Biochemist: This helical site on a DUF86 domain-containing protein from Methanosarcinales mixes greasy side chains with histidines, amides and acids. How does a binder cover the greasy parts without stranding polar groups away from water?

The target is: MRNDITYVRHILDCIDNIQNFVNGRTYSDFQSDLMLQSAVLHQFMILGEAAGQISKKFRDEHPSIRWKLMIGMRNKPIHHYFGVDLDEVWKTVHDDLPELELLFEKEGLK

The starting minibinder, of 70 residues, is: SLTLESLLDFVKENHPDFYQPAVANARSQIRFYPDLEGGEEGYEKGLRIALKEFQRFFPKIFDAFVKAQQ

The predicted pose of the binder on its target:
């Protein structure tokens, strides 16, 4: 049985984990901490996988939510040409994740 | 042996600042696969995958863990 709400809960939990990981950290801290970088990227992968499991019907019912953005997170940060764009990752964490959380809240899915 | 429990114990002892993120990442994997695969089989797969993904994302820590088990 498909459960789109369960996958939304996984997405929100990943957002919360990432926010907790970086809480009180600067970009300089993030740049110098390979374990922190890897932990954040691991959560991006899980978040993207969960978003990929959301049905088309559910996505169509909530078009303001940026589904394609989340699905794209699962692969980009991990294996793009032996490197990670840390600036892009940091911007996603601080700009996109709070916006995504707000959009879920506005849709009554939080 | 090479179990998720012994890995997390190794992280707690040798990389204490990373323990909380390591537990959070493992928990996310363990919770995700029961919803995807269903039931007890999903949980067992989640445990196996959590070890594999730890190796993928934290290869230096994983290599040290493997050495410590020898």
């Amino acid at each position: 049985m498909r459960n789109d709400i369960t996958y939304v809960r996984h997405i929100l939990d990943c957002i919360d984990n990432i926010q907790n990981f970086v809480n009180g950290r600067t970009y300089s801290d993030f740049q110098s901490d390979l374990m922190l970088q890897s932990a954040v990227l691991h959560q991006f992968m899980i978040l993207g996988e969960a978003a990929g499991q959301i049905s088309k019907k559910f996505r169509d019912e909530h078009p303001s939510i940026r589904w394609k953005l989340m699905i794209g997170m699962r692969n980009k940060p991990i294996h793009h040409y032996f490197g990670v764009d840390l600036d892009e990752v940091w911007k996603t964490v601080h700009d996109d994740l709070p916006e995504l959380e707000l959009l879920f809240e506005k849709e009554g899915l939080k | 042996s090479l179990t998720l429990e012994s890995l997390l114990d190794f992280v707690k002892e040798n990389h204490p600042d990373f323990y909380q993120p390591a537990v959070a990442n493992a928990r996310s994997q363990i919770r995700f696969y029961p919803d995807l695969e269903g039931g007890e089989e999903g949980y067992e797969k989640g445990l196996r995958i959590a070890l594999k993904e730890f190796q993928r994302f934290f290869p230096k820590i994983f290599d040290a863990f493997v050495k410590a088990q020898q």

Structural biologist: It presents both hydrophobic and hydrogen-bonding side chains, mainly from helices 2 and 3. All structures and outcomes here are computed, not measured. Each variant is made from, and compared with, the best design so far, the incumbent.

Biochemist: Binder D35, in helix 2, touches target T6 and hydrogen-bonds to H10 and, through its backbone, Y7. Binder R56, in helix 3, hydrogen-bonds to target H79. Does D35F with R56L strengthen or weaken the complex?

Structural biologist: It is predicted to weaken it greatly, leaving no reliable pose. Both side chains lose their hydrogen-bonding groups, but the pair cannot show which substitution is responsible.

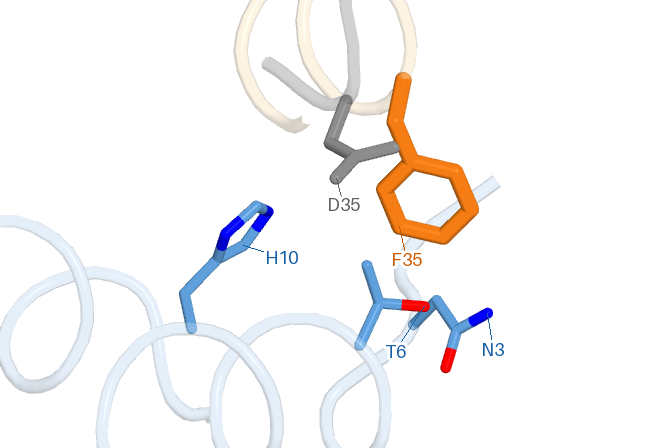
D35F overlaid on the earlier pose near target N3, T6 and H10, with the old side chain gray, the new one orange and target residues blue. Here and below, any dashes link polar atoms that lie close in one sampled model; the text follows the consensus of the predictions, so the two can differ.

Biochemist: Binder E53, in helix 3, grazes target H42 and M45, while binder I61, in helix 4, rests on target M35. Does E53K with I61V improve recognition?

Structural biologist: No, predicted recognition worsens sharply, and the binder's placement becomes uncertain. The charge reversal, the shorter hydrophobic side chain or both could be at fault.

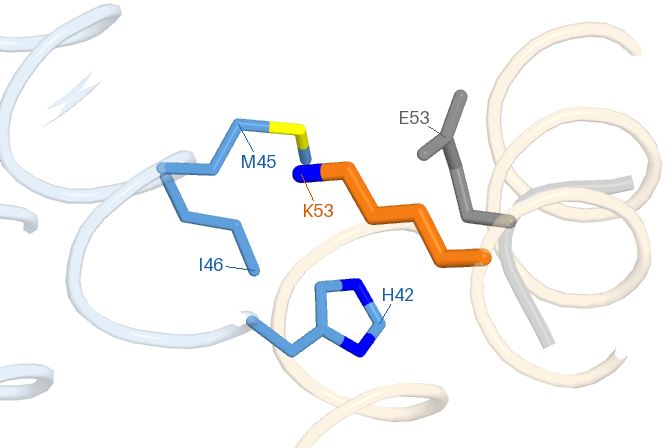
E53K overlaid on the earlier pose, with target H42, M45 and I46.

Biochemist: Binder E5, in helix 1, has no consistent target contact. Is E5K expected to keep, gain or lose binding?

Structural biologist: It is expected to lose a great deal, with no dependable pose. The contacts do not explain why.

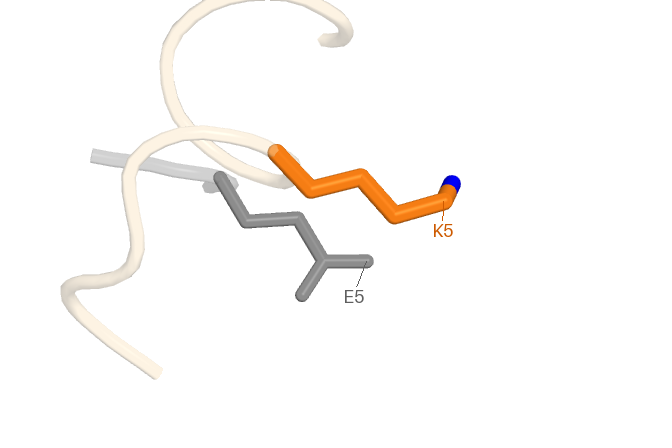
E5K, with no target residue close enough to draw.

Biochemist: R56N replaces the binder arginine that bonds to target H79. Is that a gain or a loss?

Structural biologist: A predicted gain, so this becomes the incumbent. N56 makes no lasting target contact, while binder F57 gains packing against target S38. Perhaps removing the long, charged side chain lets the neighbouring ring settle better.

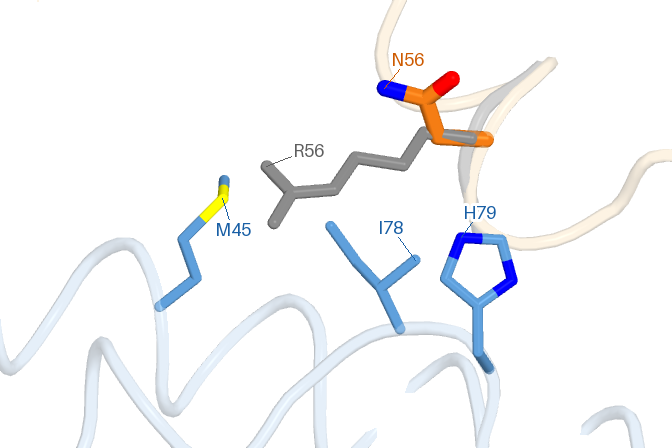
R56N, with target M45, I78 and H79.

Biochemist: Back to binder D35, beside target T6, Y7 and H10. Is complex formation favoured or disfavoured by D35T?

Structural biologist: Strongly disfavoured in the prediction, with no clear docking arrangement. Threonine can hydrogen-bond, but its neutral, branched side chain may be a poor replacement for a carboxylate facing histidine.

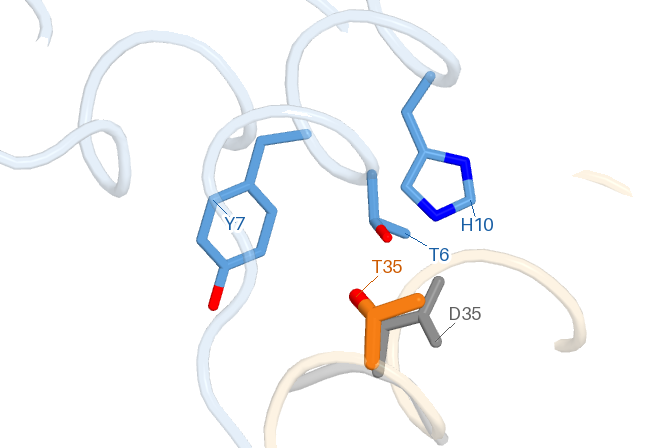
D35T, with target T6, Y7 and H10.

Biochemist: Should D35W, replacing that same aspartate, go into the affinity-maturation round?

Structural biologist: No, it severely undermines predicted binding, and no trustworthy pose emerges. With small polar and large aromatic replacements both faring badly, the carboxylate's bond to target H10 probably matters.

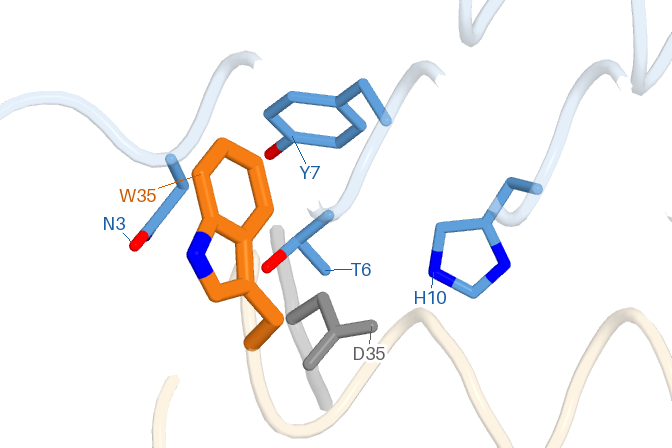
D35W overlaid on the earlier pose, with target N3, T6, Y7 and H10.

Biochemist: Binder S28, in helix 2, hydrogen-bonds to target N17 and Q43. Does S28D strengthen or weaken the complex?

Structural biologist: It weakens the modelled complex greatly, leaving its geometry unresolved. Serine both donates and accepts hydrogen bonds, whereas aspartate only accepts and may be repelled by target D13.

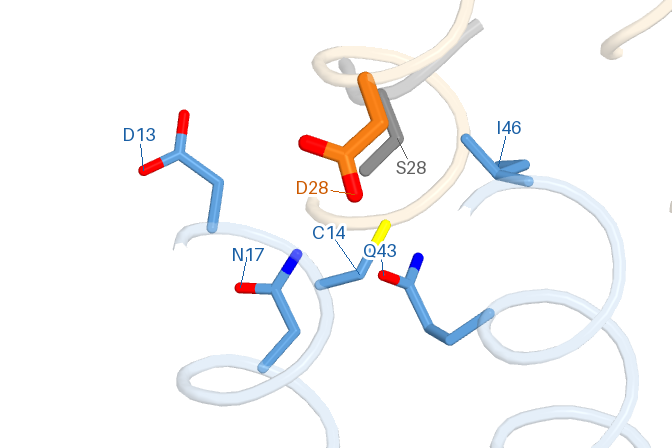
S28D overlaid on the earlier pose, with target D13, C14, N17, Q43 and I46.

Biochemist: Binder A24, also in helix 2, sits against target F21. Does A24F improve recognition?

Structural biologist: No, computed recognition is far worse, without a settled pose. Two aromatic rings can pack well together, but a space that suits a methyl group may not hold a ring.

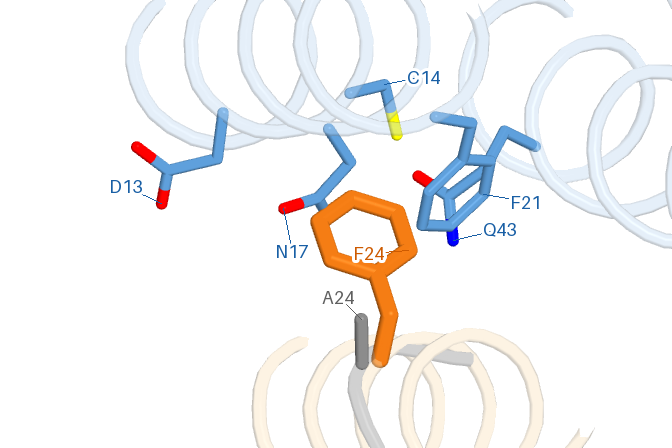
A24F overlaid on the earlier pose, with target D13, C14, N17, F21 and Q43.

Biochemist: Next door, binder N25 lies against target H42 and hydrogen-bonds to it and Q43. Should N25L keep, gain or lose binding?

Structural biologist: It is predicted to lose heavily, and the binder cannot be placed reliably. Leucine is similar in size but lacks the amide, probably leaving those polar partners unsatisfied.

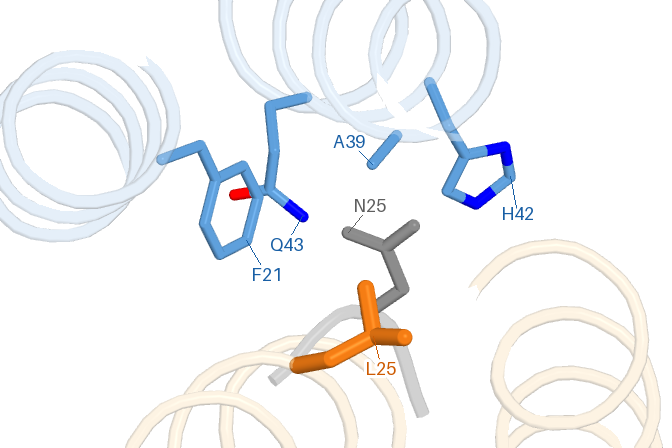
N25L, with target F21, A39, H42 and Q43.

Biochemist: Binder P21, in helix 2, leans on target F21. Is P21S a gain or a loss?

Structural biologist: A large predicted loss, with no convincing pose. Serine gives up proline's nonpolar ring and its backbone constraint, and either could matter.

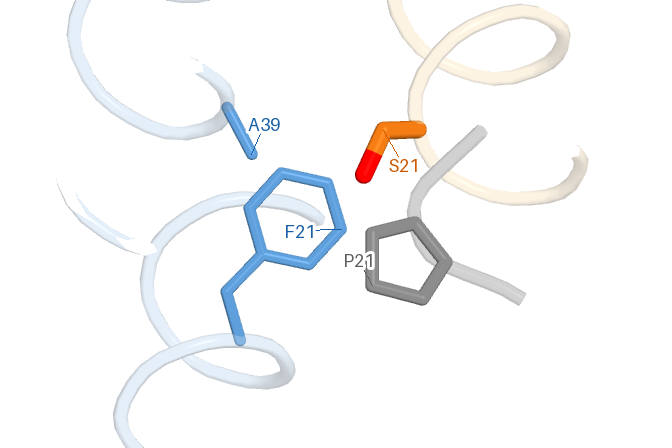
P21S overlaid on the earlier pose, with target F21 and A39.

Biochemist: Binder E53 now packs against target H42 and M45, and the binder's loop residue F58 covers target M35, S38 and A39. Does E53K with F58D favour or disfavour complex formation?

Structural biologist: It is predicted to disfavour it strongly, leaving no defined interface. Putting a carboxylate against a largely nonpolar patch is plausibly costly, but E53K appears in both of these poorly faring pairs, with I61V and with F58D, so the blame stays unassigned.

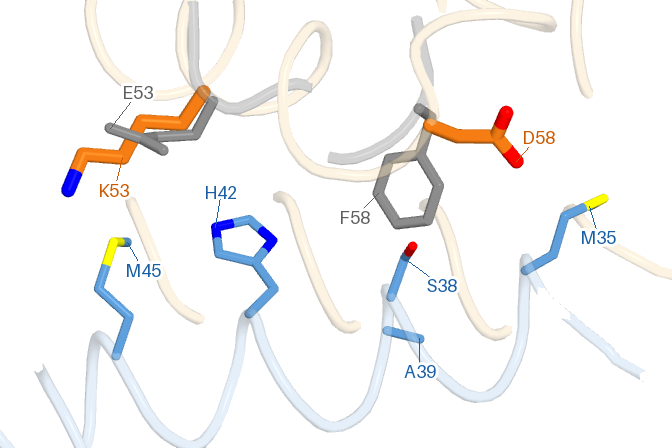
F58D and E53K overlaid on the earlier pose, with target M35, S38, A39, H42 and M45.

Biochemist: Binder L36, in helix 2, touches target Q53, and binder E5 still has no regular partner on the target. Should E5K with L36K go into affinity maturation?

Structural biologist: Yes, the pair boosts predicted binding and joins R56N in the incumbent. K5 stays off the interface, and K36 still meets target Q53. Binder N25 adds a hydrogen bond to the backbone of target A39 and packing against Q43. Binder F32 trades target H10 for Q53, and binder D35 loses its backbone bond to target Y7. Lysine may suit Q53 by offering a packing surface with a polar tip, though this pair cannot separate the substitutions.

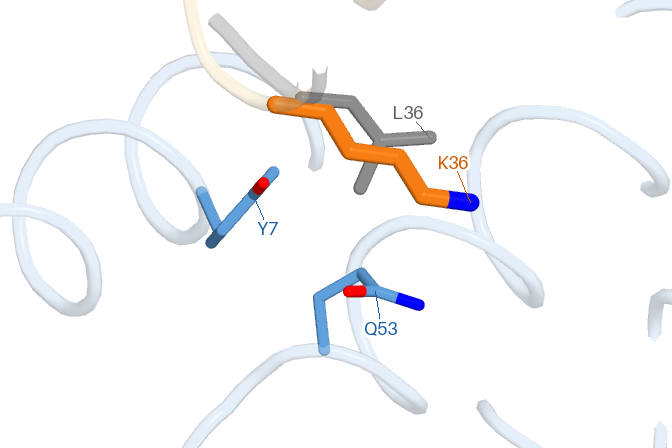
L36K, with target Y7 and Q53.

Biochemist: Binder N25 now engages target F21, A39, H42 and Q43. Further along helix 2, F32 contacts target Y7, E49, A50 and Q53. Does N25G with F32W strengthen or weaken the complex?

Structural biologist: It weakens the predicted complex greatly. W32 keeps the same partners, but G25 only brushes target H42, Q43 and I46, and binder K36 loses target Q53. I suspect the missing amide and glycine's flexibility in a helix, although tryptophan's bulk may contribute.

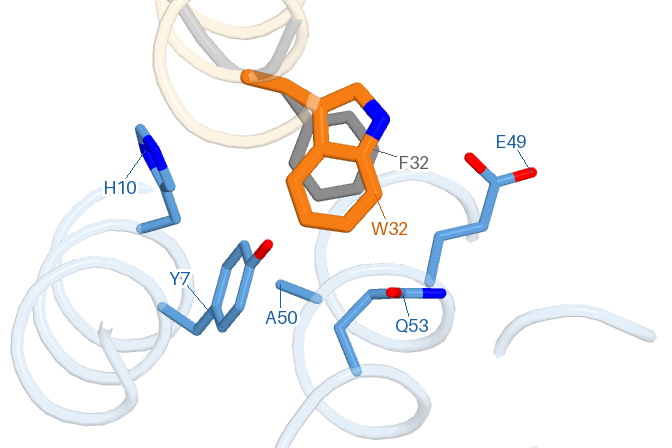
F32W, with target Y7, H10, E49, A50 and Q53.

Biochemist: Does K36E, reversing the binder's charge against target Q53, improve recognition?

Structural biologist: No, modelled recognition falls steeply, and the pose becomes uncertain. Glutamate is also long and polar, so the sign of the charge may matter, perhaps because the site includes target E49.

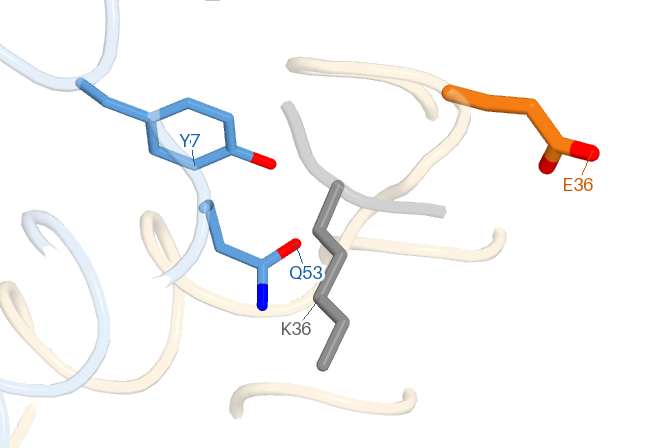
K36E overlaid on the earlier pose, with target Y7 and Q53.

Biochemist: K36L returns that Q53 contact to leucine while retaining binder K5. Is it expected to keep, gain or lose binding?

Structural biologist: It is expected to lose binding, though less than with glutamate. L36 still touches target Q53, but binder N25 loses its packing against target Q43. This isolates a benefit from K36, possibly its positive charge.

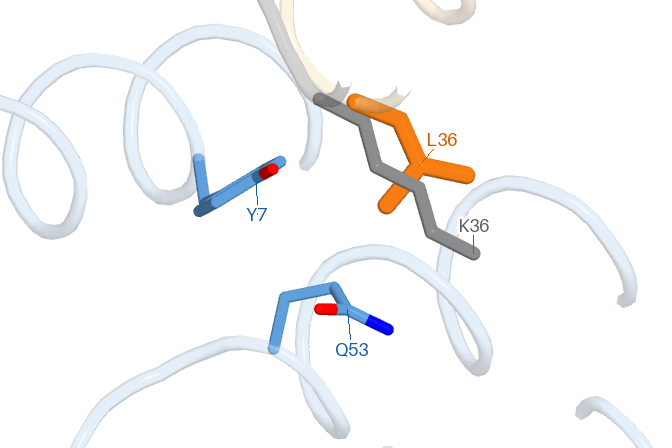
K36L, with target Y7 and Q53.

Biochemist: Binder P34, in helix 2, has no persistent target contact. Is P34L a gain or a loss?

Structural biologist: A large predicted gain, and it is carried forward. L34 also stays off the interface, yet binder H15, F18 and E53 gain packing against target M35, A39 and H42, respectively. Replacing proline restores a backbone NH, which may regularise the helix and improve the fit elsewhere.

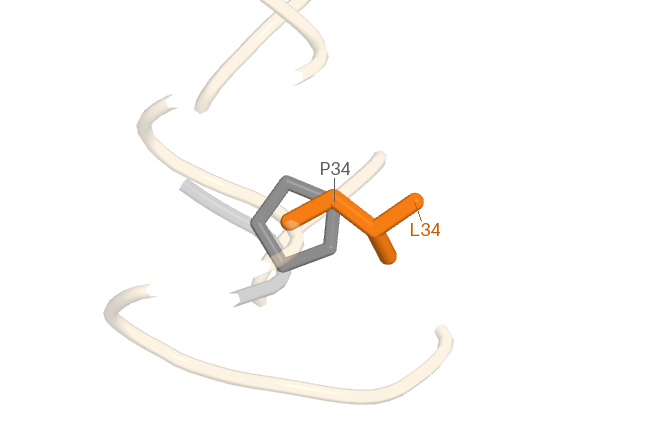
P34L, with no target residue close enough to draw.

Biochemist: Which design is best overall?

Structural biologist: The one carrying E5K, P34L, L36K and R56N. It is predicted to bind far better than the start, with a confidently modelled interface.

Its sequence is: SLTLKSLLDFVKENHPDFYQPAVANARSQIRFYLDKEGGEEGYEKGLRIALKEFQNFFPKIFDAFVKAQQ

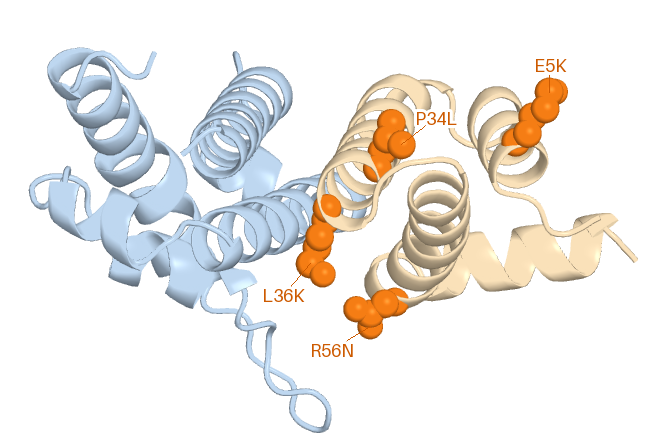
The final complex, with the target pale blue, the binder pale orange and side chains that differ from the start as orange spheres.

Biochemist: What does this target want from a binder?

Structural biologist: The predictions favour a polar centre on helix 2. The binder's N25 amide bonds to target H42 and Q43, its small S28 hydroxyl to target N17 and Q43, and its Q29 amide to target H42. Further along, binder R31 forms a salt bridge with target D13, the binder's D35 carboxylate meets target H10, and lysine at 36 suits target Q53 better than leucine or glutamate.

Nonpolar packing surrounds that centre. Compact binder P21 and A24 meet target F21, and binder F32 covers target Y7 and A50. Binder F57 lies against target L41, H42 and M45, while binder F18, F58 and I61 gather around target M35. None of those larger hydrophobic residues is varied alone, so their case rests mainly on the modelled contacts.

Away from direct contact, the predictions prefer leucine to proline at binder position 34, and asparagine to arginine at 56. They disfavour serine at 21, bulk at 24, losing the amide at 25, acids at 28 or 36, and replacing the aspartate at 35.